# Editing a minibinder against an ABM domain-containing protein

Target, an ABM domain-containing protein from Actinomycetes: MAVVRTTRFQVDPEVVDEFLRRRAVMIDTLRQAFPGLVQARLARVDERTWVDTWLWESAEHVQAALGGAATIPAVPAAFELVSDAEAEQAEVVDAR

Starting design, a 63-residue minibinder: MLTEKQVKAKVDEMLVDYVMSDETPKEILAKYTPEELRLMEEYVDKHPSPIRKDLKKMFGLLK

This is the structural model for those sequences.
Amino acid sequence: MAVVRTTRFQVDPEVVDEFLRRRAVMIDTLRQAFPGLVQARLARVDERTWVDTWLWESAEHVQAALGGAATIPAVPAAFELVSDAEAEQAEVVDAR
Amino acid sequence: MLTEKQVKAKVDEMLVDYVMSDETPKEILAKYTPEELRLMEEYVDKHPSPIRKDLKKMFGLLK
Repeated sequence: MAVVRTTRFQVDPEVVDEFLRRRAVMIDTLRQAFPGLVQARLARVDERTWVDTWLWESAEHVQAALGGAATIPAVPAAFELVSDAEAEQAEVVDAR
Repeated sequence: MLTEKQVKAKVDEMLVDYVMSDETPKEILAKYTPEELRLMEEYVDKHPSPIRKDLKKMFGLLK
């Protein structure tokens, strides 16, 4: 069963370009290391607030990524620039 | 004895759980020994960042 991970967080406007660059490296690296990351979509709510939506093939794929993501330097490097993160996971019941 | 590199690795592990997992702060904190948590808090104090400020608040739940 596919799942969506949604994270809402803050990024200082002065470091947005660096965050986007680090995130791109993180996503590319995660896709190489962990099968099942189907899509990562980042949306801007306002100057500081972002919502990042990651579509995974299953909850098992998410658990596997959580078990190893911290060892990939690009992952903590991207997260160092965010604050006030809140995450939510939801089962995909309809997609068009 | 944990090296600073090993302590940084644990801090990185915690921040990934904080951002990516649906675990509560207490569940995340429970993964570490009191000595590990002390060293990790010292590391965060010495090497601050926006996300590590959030972790500092989490360490405060133990006090």

The target site combines a largely nonpolar helical patch (Leu66, Ala69, Ala70, Pro76, Phe79), an exposed stretch of backbone from Glu80 to Ala85, and strand residues including Arg5, Trp54 and Trp56. The binder meets it with helix 1, the following loop and helix 4. All structures and outcomes here are computed predictions, with no laboratory measurement behind them.

## 1. L15V and I51E

Binder Leu15 rests on target Pro76 and Phe79, while Ile51 lies against target Phe79, Glu80 and Val82. Predicted affinity decreases, and no reliable pose emerges. Valine may reach too little of the patch, and glutamate may be repelled by target Glu80.

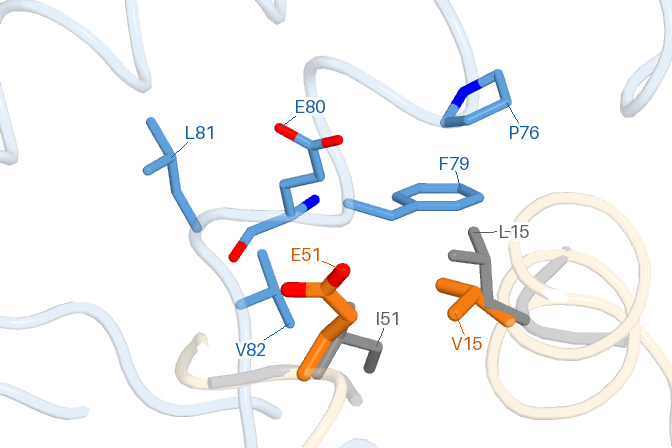
L15V and I51E near target Pro76, Phe79, Glu80 and Val82, with old side chains gray, new ones orange and target residues blue. Dashes in these pictures mark polar contacts in a single prediction; only those that persist from model to model count as bonds in the text.

## 2. E13M, V19L and P50I

Binder Val19 contacts target Phe79, Glu13 grazes target Ala70, and Pro50 skims target Glu80, Val82 and Ser83. The variant is predicted to impair binding. Its placement is uncertain, but added hydrophobic bulk is apparently not enough.

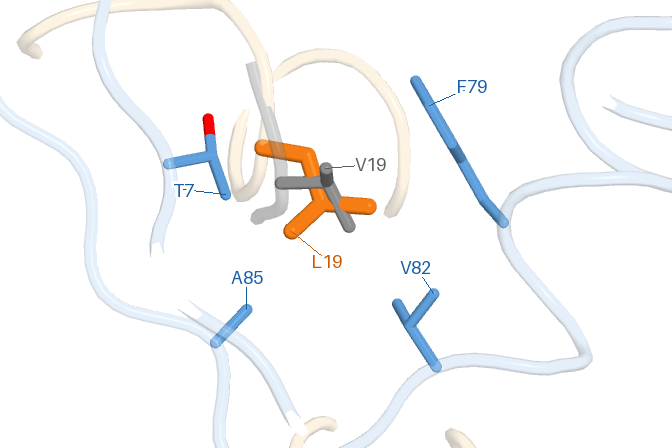
V19L beside target Thr7, Phe79, Val82 and Ala85.

## 3. V16M and I51Y

Binder Val16 sits against target Ala70 and Phe79, and Ile51 also touches that phenylalanine. Predicted affinity decreases sharply. No dependable pose results; the larger side chains may crowd the surface around target Phe79.

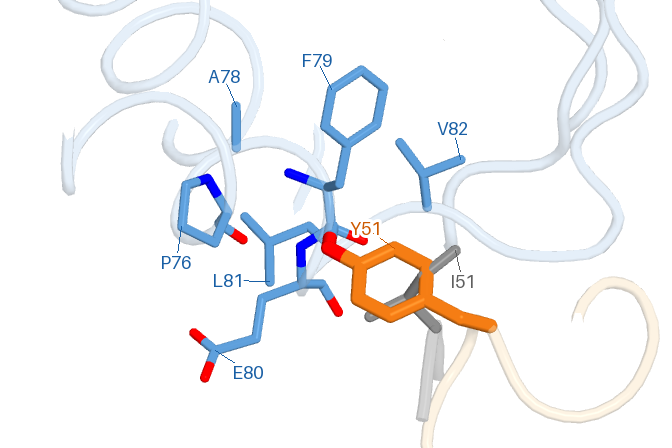
I51Y among target Pro76, Phe79, Glu80 and Val82.

## 4. L15F, Y18R and R52E

Binder Leu15 covers target Pro76 and Phe79, Tyr18 contacts target Ala85, and Arg52 forms a salt bridge with target Glu80. These edits are predicted to diminish binding greatly, leaving the pose unresolved. Turning an attractive charge pair into a repulsive one is a plausible contributor.

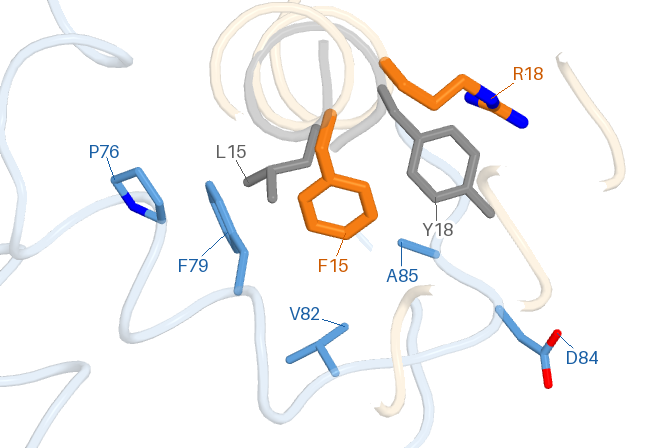
L15F and Y18R near target Pro76, Phe79 and Ala85.

## 5. V7T and V19I

In helix 1, binder Val7 has no lasting target contact, and Val19 leans on target Phe79. Predicted affinity increases, and both edits carry forward. Ile19 keeps that contact and adds a backbone hydrogen bond to target Arg5, while binder Val16 leaves Phe79. Thr7 stays off the interface. Isoleucine may fill the space better while retaining valine's branched shape.

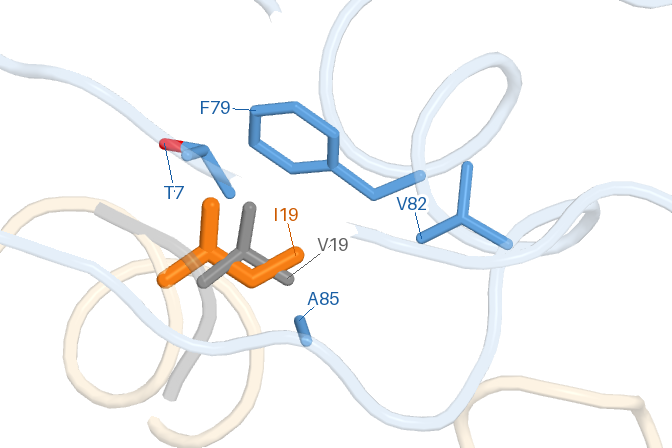
V19I beside target Thr7, Phe79, Val82 and Ala85.

## 6. P48D and P50V

Binder Pro48, in a loop, makes no consistent contact, whereas Pro50 in helix 4 touches target Leu81. The pair is predicted to impair binding severely. The pose is uncertain; losing these rigid prolines may loosen the start of helix 4.

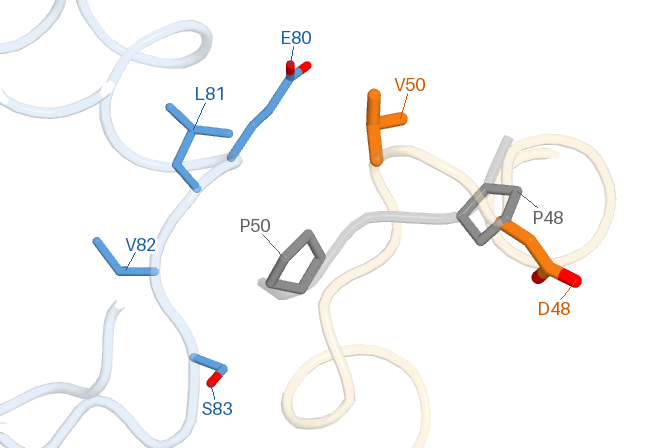
P48D and P50V, overlaid on the earlier design's pose, near target Glu80, Leu81 and Val82.

## 7. D12R and S21V

Binder Asp12 touches target Pro76. Loop residue Ser21 contacts target Leu66 and hydrogen-bonds through its backbone to target Arg5. The variant is predicted to boost binding and becomes the best design so far.

Arg12 and Val21 keep the packing, but the bond to Arg5 goes. Binder Glu13 gains contact with target Ala70, and Leu15 with target Pro76 and Glu80. Binder Ile51 leaves target Phe79, and Arg52 loses its salt bridge. Closer seating of helix 1 may outweigh these losses.

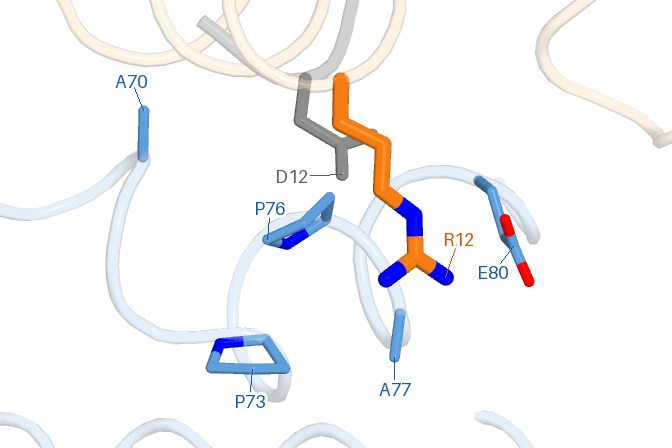
D12R near target Pro73, Pro76 and Glu80.

## 8. I19M, V21T and D54G

Binder Ile19 and Val21 contact target Phe79 and Leu66, respectively. Binder Asp54 lies against target Ser83 and Asp84 and hydrogen-bonds to the backbone of Asp84 and Ala85. Predicted affinity decreases steeply, with no trustworthy pose. Glycine lacks a side chain for those bonds and may also destabilize helix 4.

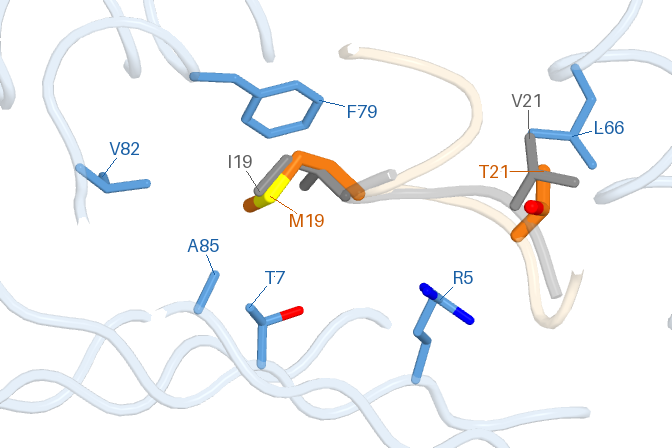
I19M and V21T near target Arg5, Leu66 and Phe79.

## 9. Y18H and I51G

Binder Tyr18 contacts target Ala85 and hydrogen-bonds to its backbone. Binder Ile51 both packs against target Glu80 and Val82 and pairs with them backbone to backbone. The edits are predicted to diminish binding substantially.

His18 only brushes Ala85, and Gly51 retains the backbone bonds without the packing. Binder Lys53 and Asp54 lose interactions with target Asp84. New salt bridges, from binder Asp22 to target Arg5 and binder Arg52 to target Glu80, apparently cannot compensate.

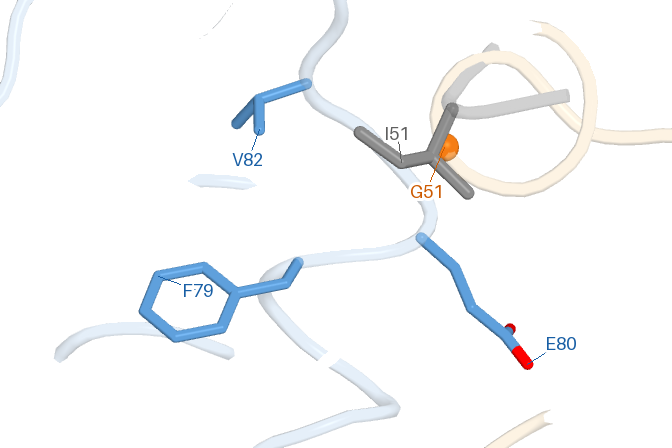
I51G beside target Phe79, Glu80 and Val82.

## 10. V21S and S49N

Both binder positions lie in loops: Val21 touches target Leu66, and Ser49 hardly reaches target Glu80. This variant is predicted to improve binding, so both edits stay. Ser21 keeps Leu66 and recovers its backbone bond to target Arg5, while Asn49 settles against Glu80. Binder Asp22 gains a salt bridge to Arg5, although Met20 loses target Trp54. Better polar pairing around Arg5 may help.

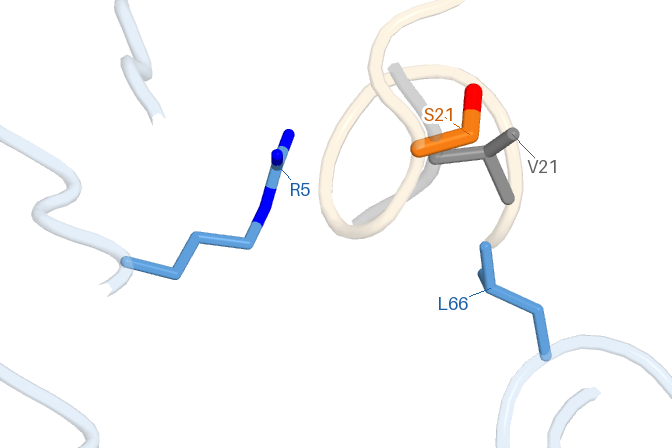
V21S beside target Arg5 and Leu66.

## 11. R12W, N49K and I51M

Binder Arg12 contacts target Pro76 and by now forms a salt bridge with target Glu80, which binder Asn49 and Ile51 also touch. Predicted affinity decreases markedly, and the binder cannot be placed reliably. Changing these neighbors of Glu80 together may spoil the local fit.

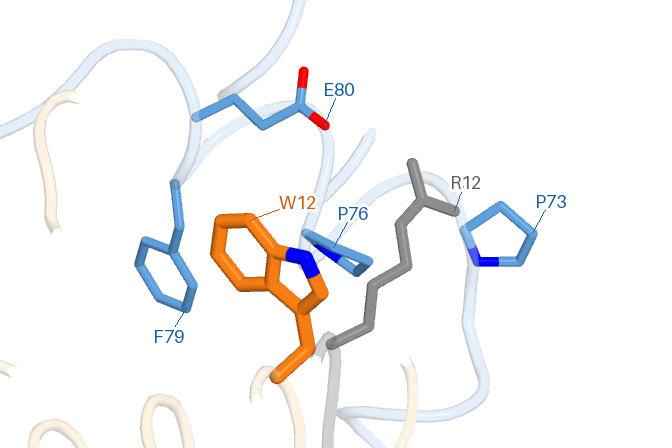
R12W near target Pro76, Phe79 and Glu80.

## 12. I19V and I51S

Binder Ile19 rests on target Phe79, and Ile51 on target Glu80 and Val82. The smaller residues are predicted to impair binding.

Both keep their backbone bonds, so the link from position 19 to target Arg5 does not require isoleucine. Ser51 loses packing against Val82, a likely cost. Binder Val16 regains Phe79, but Leu15 leaves target Pro76 and Asp22 loses its salt bridge.

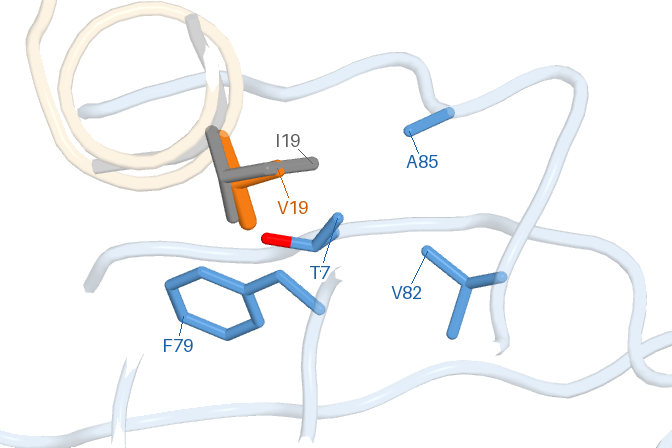
I19V beside target Thr7, Phe79, Val82 and Ala85.

## 13. S21Q and D54L

Binder Ser21 engages target Arg5 and Leu66, while Asp54 bonds to the target backbone at Asp84 and Ala85. Predicted affinity decreases considerably, without a settled pose. Leucine removes a like-charge pairing with Asp84, but its side chain cannot hydrogen-bond, which may matter more.

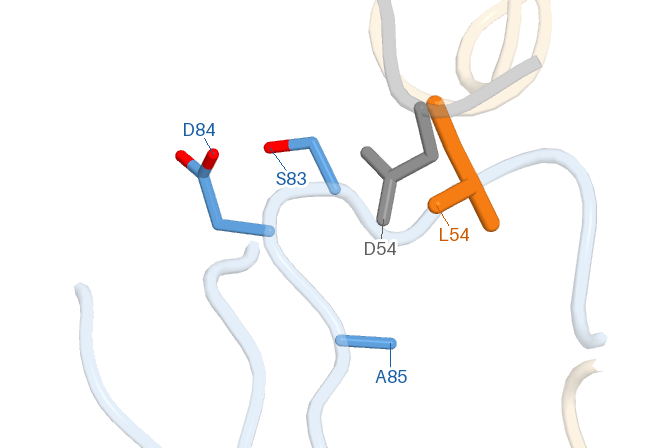
D54L, overlaid on the earlier design's pose, beside target Ser83, Asp84 and Ala85.

## 14. I19V and D54P

Binder Ile19 contacts target Phe79, and Asp54 sits along target Ser83 to Ala85. Together the edits are predicted to diminish binding sharply. No credible pose forms; proline offers no side-chain hydrogen bonds and could distort helix 4.

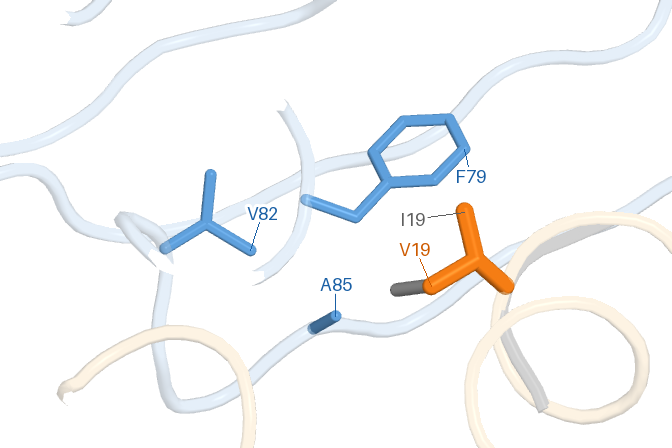
I19V, overlaid on the earlier design's pose, near target Phe79, Val82 and Ala85.

## 15. R12D, K26E and G60K

Binder Arg12 touches target Pro76 and pairs with target Glu80. Binder Lys26 in helix 2 and Gly60 in helix 4 have no persistent target contacts. Predicted affinity increases, making this the best design so far.

Asp12 keeps Pro76 without the salt bridge, binder Val16 returns to target Phe79, and Glu26 and Lys60 remain off the interface. The contacts do not clearly explain the gain, though replacing glycine may steady helix 4.

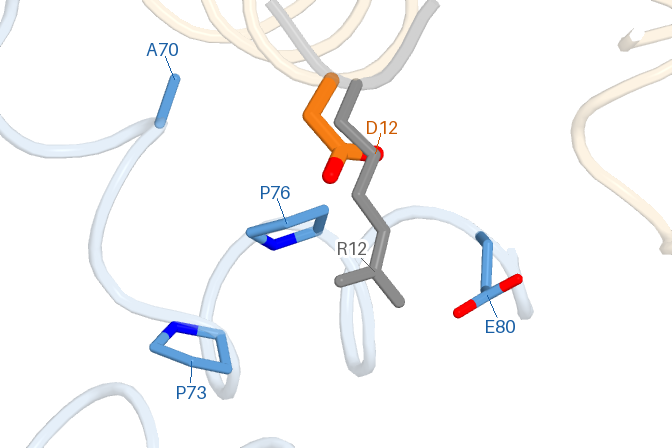
R12D near target Pro73, Pro76 and Glu80.

## 16. E13M and Y18R

Binder Glu13 just reaches target Ala70, while Tyr18 packs against target Ala85 and bonds to its backbone. The variant is predicted to impair binding heavily. Met13 gains contact with Ala70, and Arg18 preserves the hydrogen bond but not the packing. Binder Val16 also leaves target Phe79. As with His18, losing tyrosine's cover over Ala85 may be costly.

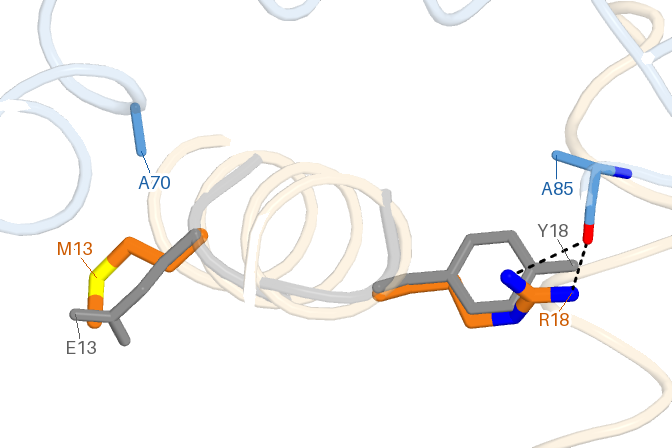
E13M and Y18R beside target Ala70 and Ala85.

## 17. P50I and K53Y

Binder Pro50 touches target Leu81, and Lys53 forms a salt bridge with target Asp84. A large decrease in affinity is predicted, and the pose is unclear. Tyrosine cannot supply the positive charge, and isoleucine may start the helix less well than proline.

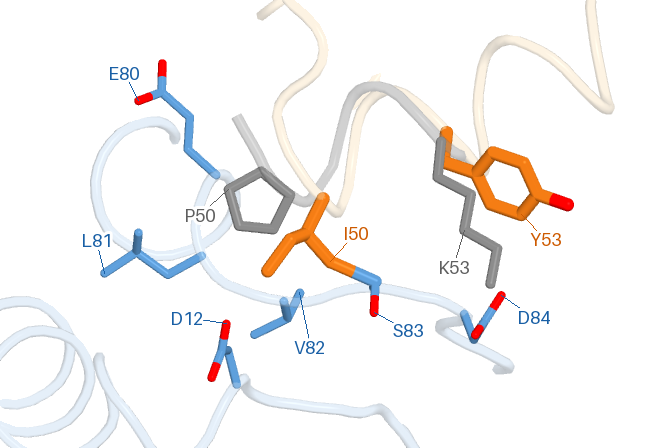
P50I and K53Y near target Leu81, Ser83 and Asp84.

## 18. E13L and D54L

Binder Glu13 lies at the edge of target Ala70, and Asp54 bonds to the backbone of target Asp84 and Ala85. These edits are predicted to diminish binding strongly. The pose is again undetermined, consistent with a need for the aspartate's hydrogen bonds.

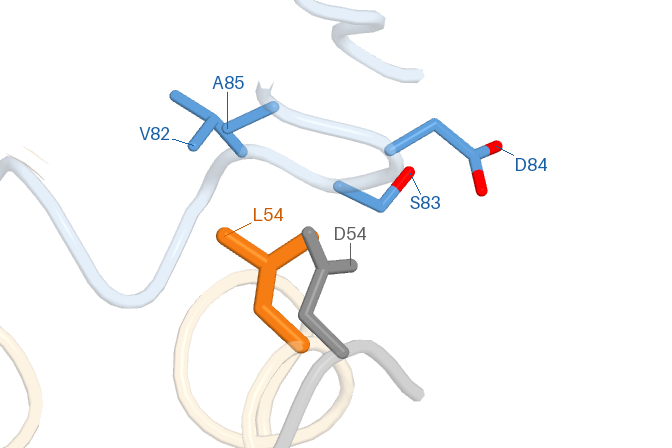
D54L, overlaid on the earlier design's pose, beside target Ser83, Asp84 and Ala85.

## The final design and what the target favors

Variant 15 is the overall best: MLTEKQTKAKVDEMLVDYIMSDETPEEILAKYTPEELRLMEEYVDKHPNPIRKDLKKMFKLLK

It differs from the start by V7T, V19I, K26E, S49N and G60K. Its predicted affinity is much higher, and its interface is modelled with confidence.

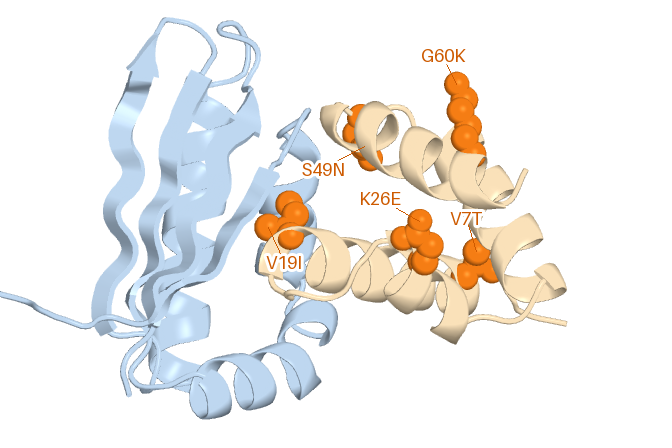
The final complex, with the target pale blue, the binder pale orange and side chains that differ from the start as orange spheres.

No edit is tested alone, so the preferences at individual positions are inferences. On helix 1, the predictions favor aliphatic binder residues around target Phe79: Leu15, Val16, Ile19 and Met20, the last also reaching target Trp54, Trp56 and Leu66. They favor binder Tyr18 for both covering target Ala85 and bonding to its backbone. Target Arg5 suits backbone bonds from binder positions 19 to 21 and an acidic partner at 22. Binder position 12 accepts aspartate or arginine.

Along target Glu80 to Ala85, the predictions favor binder Asn49, a rigid Pro50, and Ile51, which adds branched nonpolar packing to its backbone bonds. They also favor keeping binder Asp54 for its hydrogen bonds, with Lys53 and Lys57 pairing with target Asp84 and perhaps offsetting the like charges.

The changes to avoid, by these predictions, are replacing binder Tyr18, Pro50, Ile51 or Asp54, and adding hydrophobic bulk at the rim without preserving the existing packing and polar contacts.